# Designing an antibody Fv against a GFA family protein

The target, a GFA family protein from Sphingomonadaceae (possibly one domain), whose residues carry no prefix: MIIASCHCGGVELELPRAPEEILQCNCSICRKSGFMGVYYRDGEVAVRGAVDGYVRSDMAEPPCMTMWRCKTCGILTHWTLLDEWPYADMPRPDRMGVNARLLDPALIEGLPVQHNDGASM

The starting Fv, numbered sequentially along its heavy (H:) and light (L:) chains: VH: QVQLVQSGAEVRKPGASTKVSCKASGYTITDHDIHWVRQAPGQGLEWMGIIRPGGDPPTYAQKLQGRVTMTRDTSTSTVYMELSSLRSEDTAVYYCARFVRFPMAGYSFIDYWGQGTLVTVSS VL: QSVLTQPSSVSGTPGQRVTISCSGSSSNIGNGYTNWYQQLPGTAPKLLIYGVHFRYSGVPDRFSGSKSGTSASLAISGLQSEDEADYYCAAYEDSIEIHVFGGGTKLTVL

Backbone model:
């Protein structure tokens, strides 16, 4: 088990295994927040502590993703997709994202990085 | 349910043009990219290009640059692929395909394909 | 354009596990996600695997995908006669908007 935490320690994320790759998206929320993605299946990351959710307002209607942050220090910790999936024409991905910046740098150093152009969405 | 229905088979002479249509239903055509992919008899899949939501110009495969044009008519939910200066090696089944992108979630894929349109180029 | 290399054919017997490889480069497989498509004779391709290892809706769990470095693999366990088809890996280079397919692998079930 790997524990990632926000700056104040109030939120902890329990990861089932070390990440194997990083995603860096250039979309506005990732650019403004510094979010770096590492991925897990929905439900396999245990989240402890008080978090606030922000359902992304810049996605196509209807919105489908919540960005979560520590309620105390404001660090963006992870994202999840809505349980009530709003798109009938495609399946809900079995995926959630953890902010790799919360992990020990040794765990993410040297990982392959996928760069995605979310800004062009 | 999502469907992509293409125009019927065509026979063309070398030097002519062909324009294949792809009518989408079950989703809003401006929500996702459309890719065009062709397959010559007995051969593999060859990507031809992408037309996107919005006003951005299409991106075409380098090999076909200058001969291919992709357009969209949102009022009829139809995408078109036109290939000019046809040669015998352009004989293929032409597919339109819906391309879904989730950049922050780190994946993208073709989830629905049209039935294919056989274009035969013969003298 | 980028090239993804697959073996031209693979064979197996019912019940066996087979793998299909896909070799690419740092710009496509190494820095991106790989998808796999199945094409039955006379039909359009279908999505099997996206994001390297996620099964698309309705795909049996005997299909699995993986990646190591600049290579991807599709594994089919419990091989069945209905698995006889052509299989294509694909990658999308999101930053330059280029999609690429491997040359395809014909799977024969003996």
């Amino acid at each position: 088990m790997i524990i990632a935490s926000c700056h104040c320690g109030g939120v902890e994320l329990e990861l089932p295994r070390a990440p194997e790759e990083i995603l860096q998206c250039n979309c506005s929320i990732c650019r403004k927040s510094g979010f770096m993605g590492v991925y897990y299946r929905d439900g396999e990351v245990a989240v402890r502590g008080a978090v606030d959710g922000y359902v992304r307002s810049d996605m196509a209607e209807p919105p489908c993703m919540t960005m979560w942050r520590c309620k105390t220090c404001g660090i963006l910790t992870h994202w999840t997709l809505l349980d009530e999936w709003p798109y009938a024409d495609m399946p809900r991905p079995d995926r959630m994202g953890v902010n790799a910046r919360l992990l020990d740098p040794a765990l993410i150093e040297g990982l392959p990085v996928q760069h995605n152009d979310g800004a062009s969405m | 349910q999502v469907q992509l229905v293409q125009s019927g088979a065509e026979v063309r002479k070398p030097g002519a043009s062909t324009k294949v249509s792809c009518k989408a239903s079950g989703y809003t055509i401006t929500d996702h990219d459309i890719h065009w992919v062709r397959q010559a008899p007995g051969q593999g899949l060859e990507w031809m290009g992408i037309i996107r939501p919005g006003g951005d110009p299409p991106t075409y495969a380098q090999k076909l640059q200058g001969r291919v044009t992709m357009t969209r008519d949102t009022s009829t939910s139809t995408v078109y692929m036109e290939l000019s200066s046809l040669r015998s090696e352009d004989t293929a089944v032409y597919y339109c395909a819906r391309f879904v992108r989730f950049p922050m979630a780190g994946y993208s894929f073709i989830d629905y394909w049209g039935q294919g349109t056989l274009v035969t180029v013969s003298s | 354009q980028s090239v993804l290399t697959q073996p031209s054919s693979v064979s197996g017997t019912p019940g066996q596990r087979v793998t299909i490889s896909c070799s690419g480069s740092s710009s496509n497989i190494g820095n991106g996600y790989t998808n796999w498509y199945q094409q039955l004779p006379g039909t359009a391709p279908k999505l099997l695997i996206y994001g390297v290892h996620f099964r698309y809706s309705g795909v049996p769990d005997r299909f699995s995908g993986s990646k190591s470095g600049t290579s991807a693999s599709l594994a089919i366990s419990g091989l069945q006669s209905e698995d006889e088809a052509d299989y294509y890996c694909a990658a999308y280079e999101d930053s330059i908007e280029i999609h690429v397919f491997g040359g395809g692998t014909k799977l024969t079930v003996l």

Every structure and binding outcome here is computed rather than measured.

## 1. H:P53K + H:R101H + H:M104L

Problem: With the starting Fv as baseline, what does H:P53K + H:R101H + H:M104L do?

Solution: It is predicted to weaken binding greatly. In the baseline, H:R101 hydrogen-bonds to D117's backbone, H:M104 nestles among I29, C30, F35 and M67, and H:P53 makes no steady contact. The design has no reliable pose, leaving the cause open.

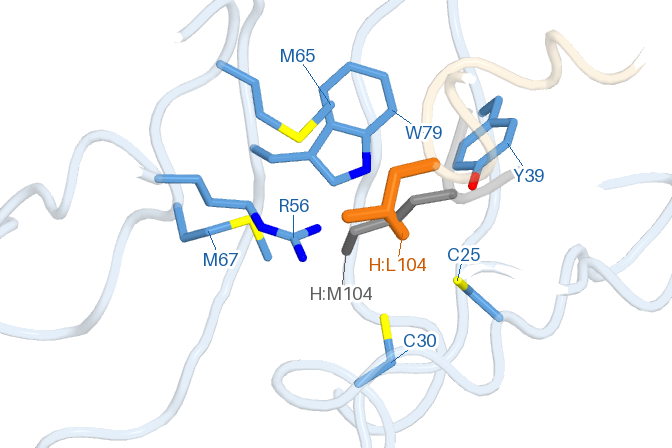
H:M104L near C30, Y39 and M67, with old side chains gray, new ones orange and target residues blue. Here and below, any dashes link polar atoms that lie close in one sampled model; only those that persist from model to model count as bonds in the text.

## 2. H:P103Y + L:Y50K + L:F54M

Problem: How does H:P103Y + L:Y50K + L:F54M fare?

Solution: Expect a much weaker binder. Originally H:P103 rests against D117, G118 and M121, L:Y50 grazes P93 and D94, and L:F54 lies on D94 and R95. The new placement is too uncertain to explain the loss.

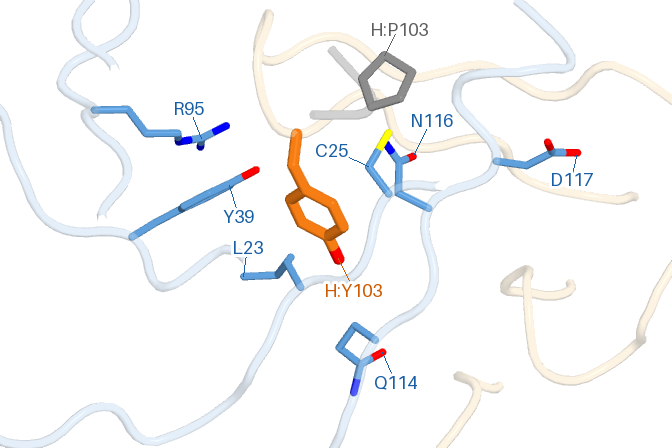
H:P103Y near Y39, N116 and D117.

## 3. H:Y107F + L:Y33N

Problem: What follows from H:Y107F + L:Y33N?

Solution: The pair is predicted to strengthen binding greatly and becomes the baseline. H:F107 keeps the contact with P93 without a hydroxyl, which may suit that nonpolar surface. L:N33 only brushes Q114, where tyrosine packed. These modest shifts don't explain so large a gain.

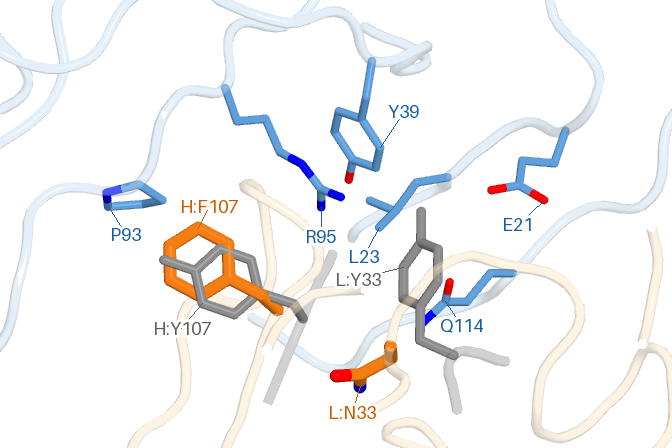
L:Y33N and H:Y107F near P93, R95 and Q114.

## 4. H:P53R + L:I29G + L:F54D

Problem: Does H:P53R + L:I29G + L:F54D help or harm?

Solution: It is predicted to be helpful and is carried forward. H:R53 now reaches M121, while L:29 still has no steady contact. L:D54 trades phenylalanine's packing across P93, D94 and R95 for contact with D94 and a hydrogen bond to its backbone, despite their like charges. The backbone of L:G51 also bonds to R95. No single mutation can claim the gain.

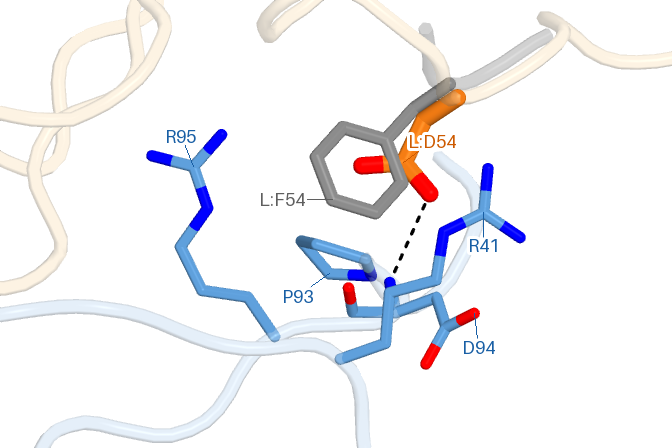
L:F54D near P93, D94 and R95.

## 5. H:R101H + L:D54Y

Problem: What happens with H:R101H + L:D54Y?

Solution: This design is expected to be a weaker binder. L:Y54 removes the like-charge pairing and adds a hydrogen bond to R95. However, the shorter H:H101 loses arginine's bonds to S120 and D117's backbone, and the salt bridge from H:R98 to D89 disappears. Those losses may outweigh the gains.

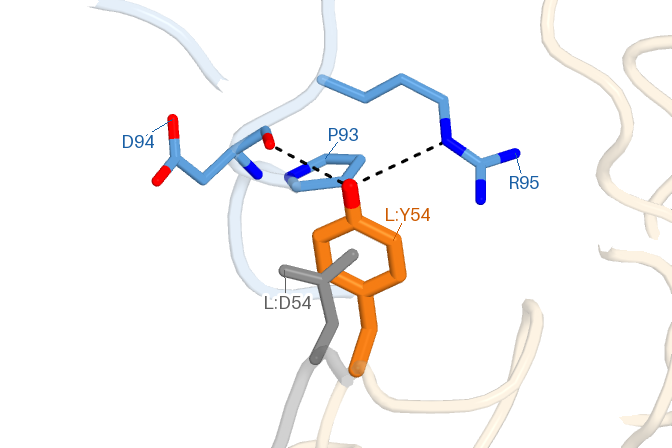
L:D54Y beside P93, D94 and R95.

## 6. H:M104G + H:A105L

Problem: What do the neighbouring CDR-H3 mutations H:M104G + H:A105L do?

Solution: They are predicted to weaken binding. Glycine keeps the backbone bond to Y39 but vacates methionine's pocket of C25, C27, I29, C30, F35, M65 and M67. H:L105 extends alanine's contact with W79 to M65 and L81, apparently too little to compensate.

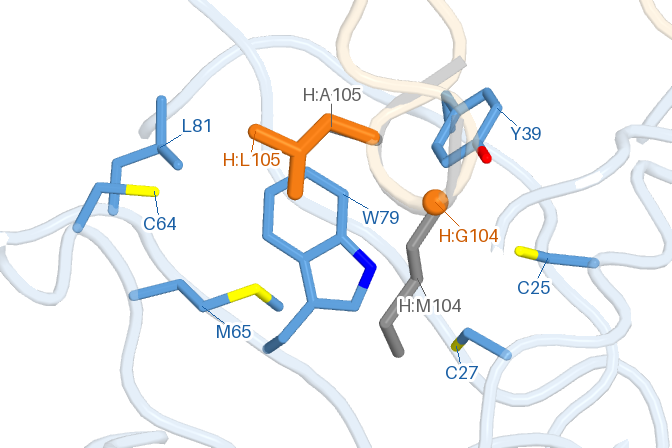
H:M104G and H:A105L near C25, Y39, M65 and W79.

## 7. H:H32Y + H:P103S + L:D54Y

Problem: How does H:H32Y + H:P103S + L:D54Y compare with the baseline?

Solution: The combination is predicted to be harmful. H:S103 keeps the backbone bond to N116 and adds one to G118's backbone, but loses proline's packing. H:Y32 grazes E61 instead of M90, and L:Y54 adds contact with P93. Both designs carrying L:D54Y lose the bridge from H:R98 to D89, though neither isolates that mutation.

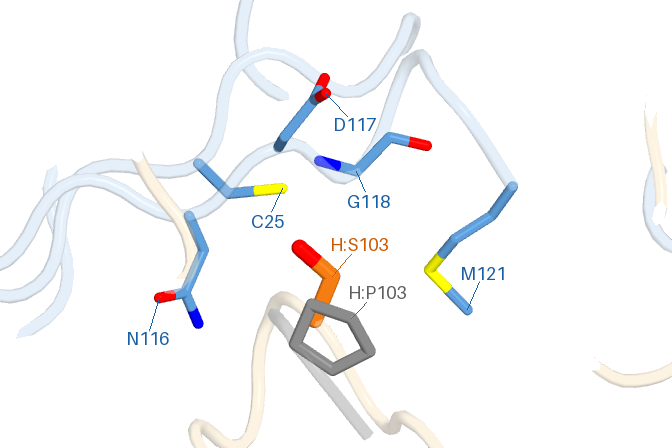
H:P103S near N116, G118 and M121.

## 8. H:F107A + L:S27G

Problem: What is the effect of H:F107A + L:S27G?

Solution: A weaker binder is expected. Alanine still meets P93 but no longer reaches R95, suggesting that the ring's breadth matters. L:G27 gains a backbone bond to Q114, while elsewhere H:R101 lets go of S120.

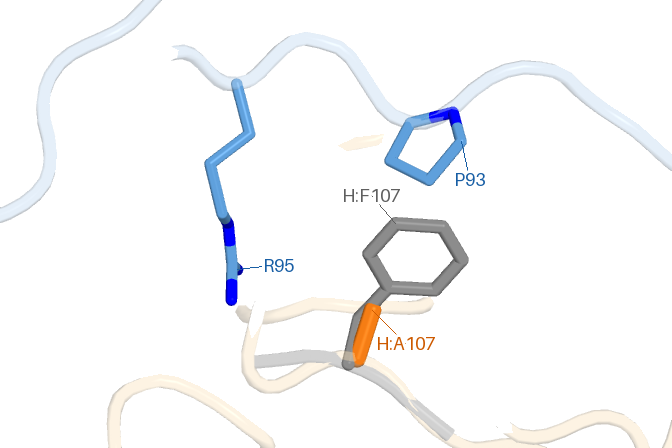
H:F107A beside P93 and R95.

## 9. H:H32Y + H:R52Y + H:F102L

Problem: Where does H:H32Y + H:R52Y + H:F102L lead?

Solution: Binding is predicted to weaken sharply. H:F102 packs against C64, W85, Y87 and M90, whereas leucine holds none of them steadily, so this largely aromatic patch probably favors a ring. Neither new tyrosine makes a lasting contact.

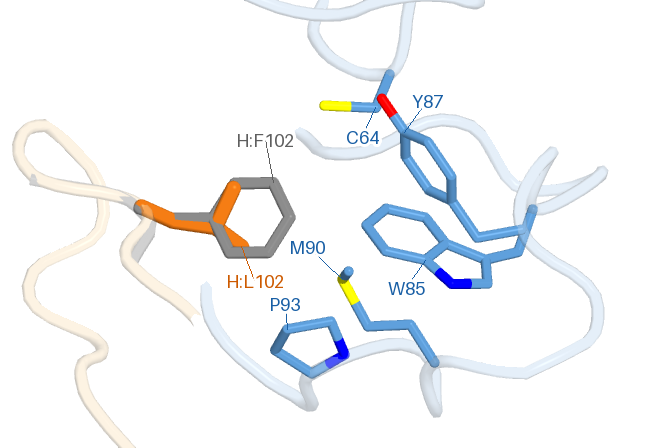
H:F102L near C64, W85, Y87 and M90.

## 10. H:R52Q + H:P103Q

Problem: What comes of H:R52Q + H:P103Q?

Solution: This is expected to be a far weaker binder. H:52 has no steady contact before or after. H:Q103 retains the bond to N116 but stops packing on D117, and nearby H:R101 loses its hydrogen bonds. Proline's rigidity may hold the loop in shape, which would fit the serine and tyrosine designs too.

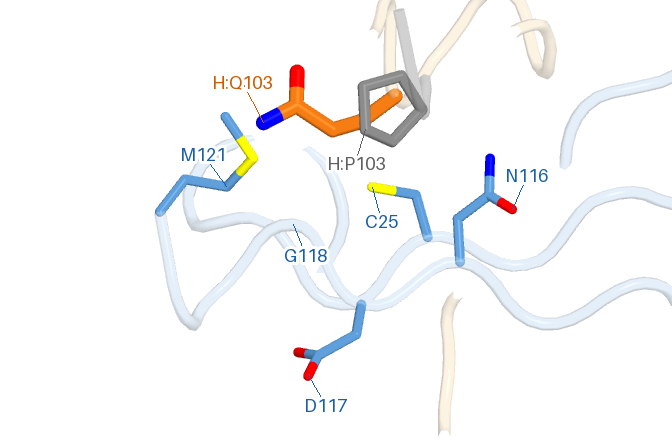
H:P103Q near N116, D117, G118 and M121.

## 11. H:M104L + L:D94S

Problem: Is H:M104L + L:D94S stronger or weaker than the baseline?

Solution: It is predicted to be much weaker as a binder. Branched leucine touches W79 but misses C25, C27 and I29, which the longer, flexible methionine reaches. In CDR-L3, L:S94 bonds to the backbone of H115 instead of D117, and L:S95 stops packing on H115. Either mutation could be responsible.

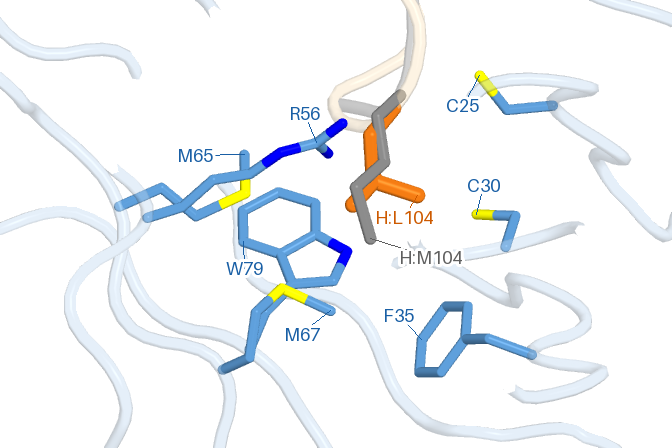
H:M104L near C25, C30, F35 and W79.

## 12. H:F107V + L:D94L

Problem: What does H:F107V + L:D94L bring?

Solution: The pair is predicted to be very harmful. Valine only skims P93 and R95, where phenylalanine packed. L:L94 lies along H115, N116 and D117, but its side chain cannot hydrogen-bond. As with serine, the bond to D117's backbone is lost, so aspartate may matter here.

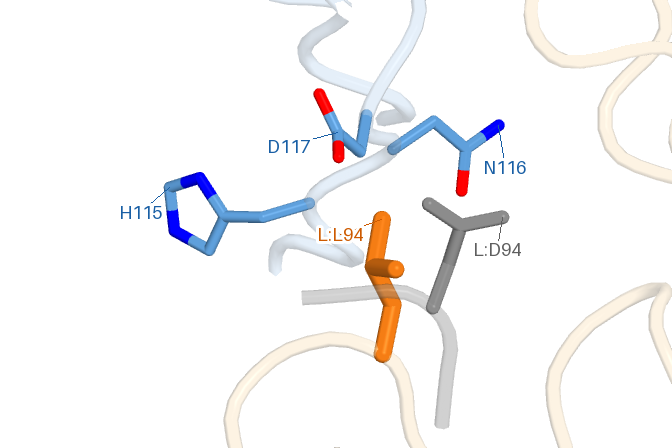
L:D94L beside H115, N116 and D117.

## 13. H:D31S + L:S57N

Problem: How about H:D31S + L:S57N?

Solution: This design is expected to be a stronger binder and becomes the baseline. Where serine only grazed P91, the longer L:N57 bonds to D89's backbone and packs on M90, which H:F107 now also reaches. H:S31 brushes E61, and removing a negative charge near that glutamate may help too.

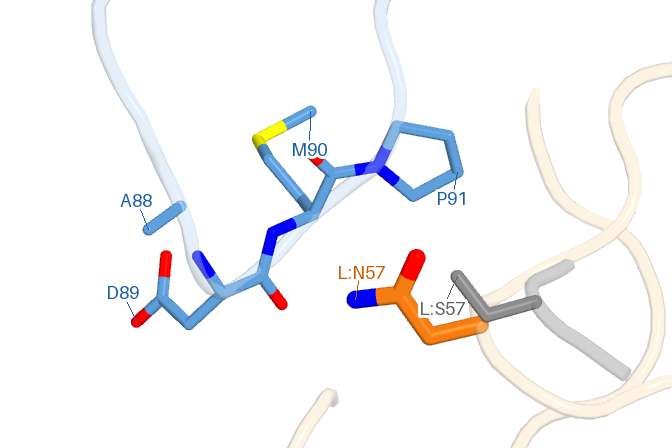
L:S57N near D89, M90 and P91.

## 14. H:R52Y + L:H53G

Problem: What changes with H:R52Y + L:H53G?

Solution: The mutations are predicted to weaken binding severely. In this baseline H:R52 hydrogen-bonds to S120, a contact tyrosine loses. L:G53 gives up histidine's bond to D94's backbone and most of its contact with R41. The salt bridge from H:R53 to E61 also goes, so losses on both chains may add up.

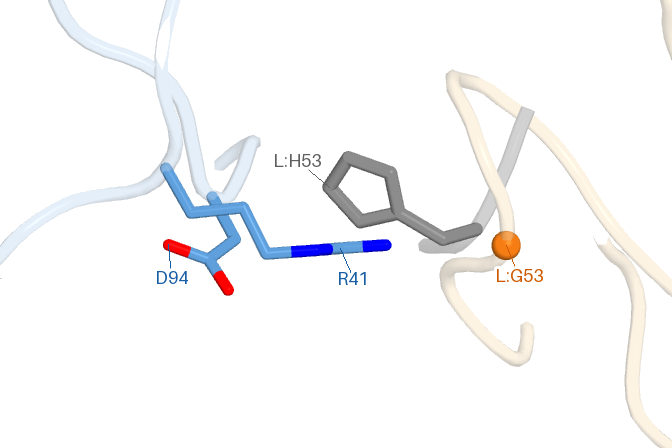
L:H53G beside R41 and D94.

## 15. H:R101L + L:G32R + L:Y50R

Problem: How does H:R101L + L:G32R + L:Y50R perform?

Solution: It is predicted to be harmful to binding. H:L101 keeps M121 but, like histidine, loses the bonds to D117 and S120. The backbone bond at L:32 moves from R95 to E21. At the framework position, L:R50 adds a bond to R92's backbone but loses tyrosine's packing on M90. The losses plausibly dominate.

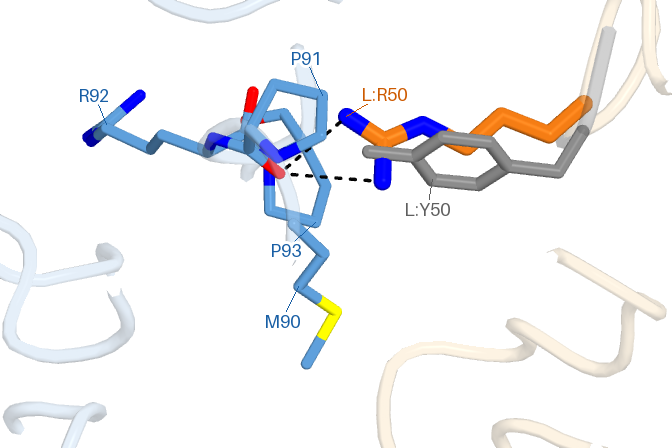
L:Y50R near M90, P91, R92 and P93.

## What this target wants

Design 13 is the best overall and is predicted to bind far more strongly than the start. It carries H:D31S + H:P53R + H:Y107F + L:I29G + L:Y33N + L:F54D + L:S57N.

Its sequence: VH: QVQLVQSGAEVRKPGASTKVSCKASGYTITSHDIHWVRQAPGQGLEWMGIIRRGGDPPTYAQKLQGRVTMTRDTSTSTVYMELSSLRSEDTAVYYCARFVRFPMAGFSFIDYWGQGTLVTVSS VL: QSVLTQPSSVSGTPGQRVTISCSGSSSNGGNGNTNWYQQLPGTAPKLLIYGVHDRYNGVPDRFSGSKSGTSASLAISGLQSEDEADYYCAAYEDSIEIHVFGGGTKLTVL

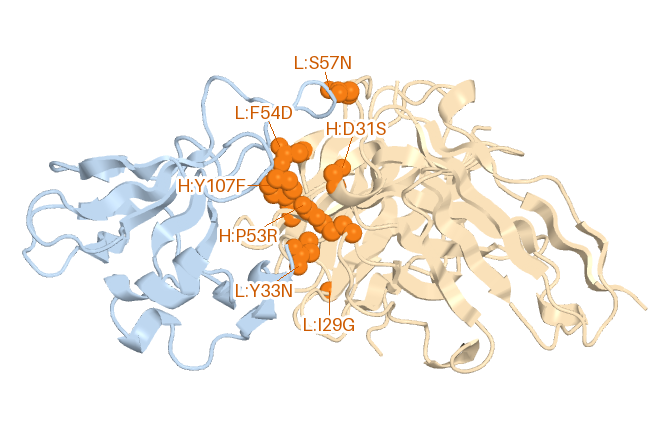
The final complex, with the target pale blue, the binder pale orange and changed side chains as orange spheres.

Mutations always came in groups, so preferences at single positions are inferences. The predictions favor an interface centred on CDR-H3: a long hydrogen-bond donor at H:R101, rigid proline at H:103, and flexible methionine at H:104 in the cysteine-lined pocket. Aromatic rings at H:F102, H:F107 and L:Y50 cover the surface around M90 and P93.

Around this core, they favor polar side chains that meet the target's backbone: L:H53 and L:D54 at D94, L:N57 at D89, and L:D94 at D117. Arginines suit H:52, H:53 and H:98, pairing with S120, E61 and D89 respectively.

They argue against shrinking the core's rings or methionine, replacing its proline, or giving up the hydrogen bonds of H:R101 and L:D94, even when new contacts appear elsewhere.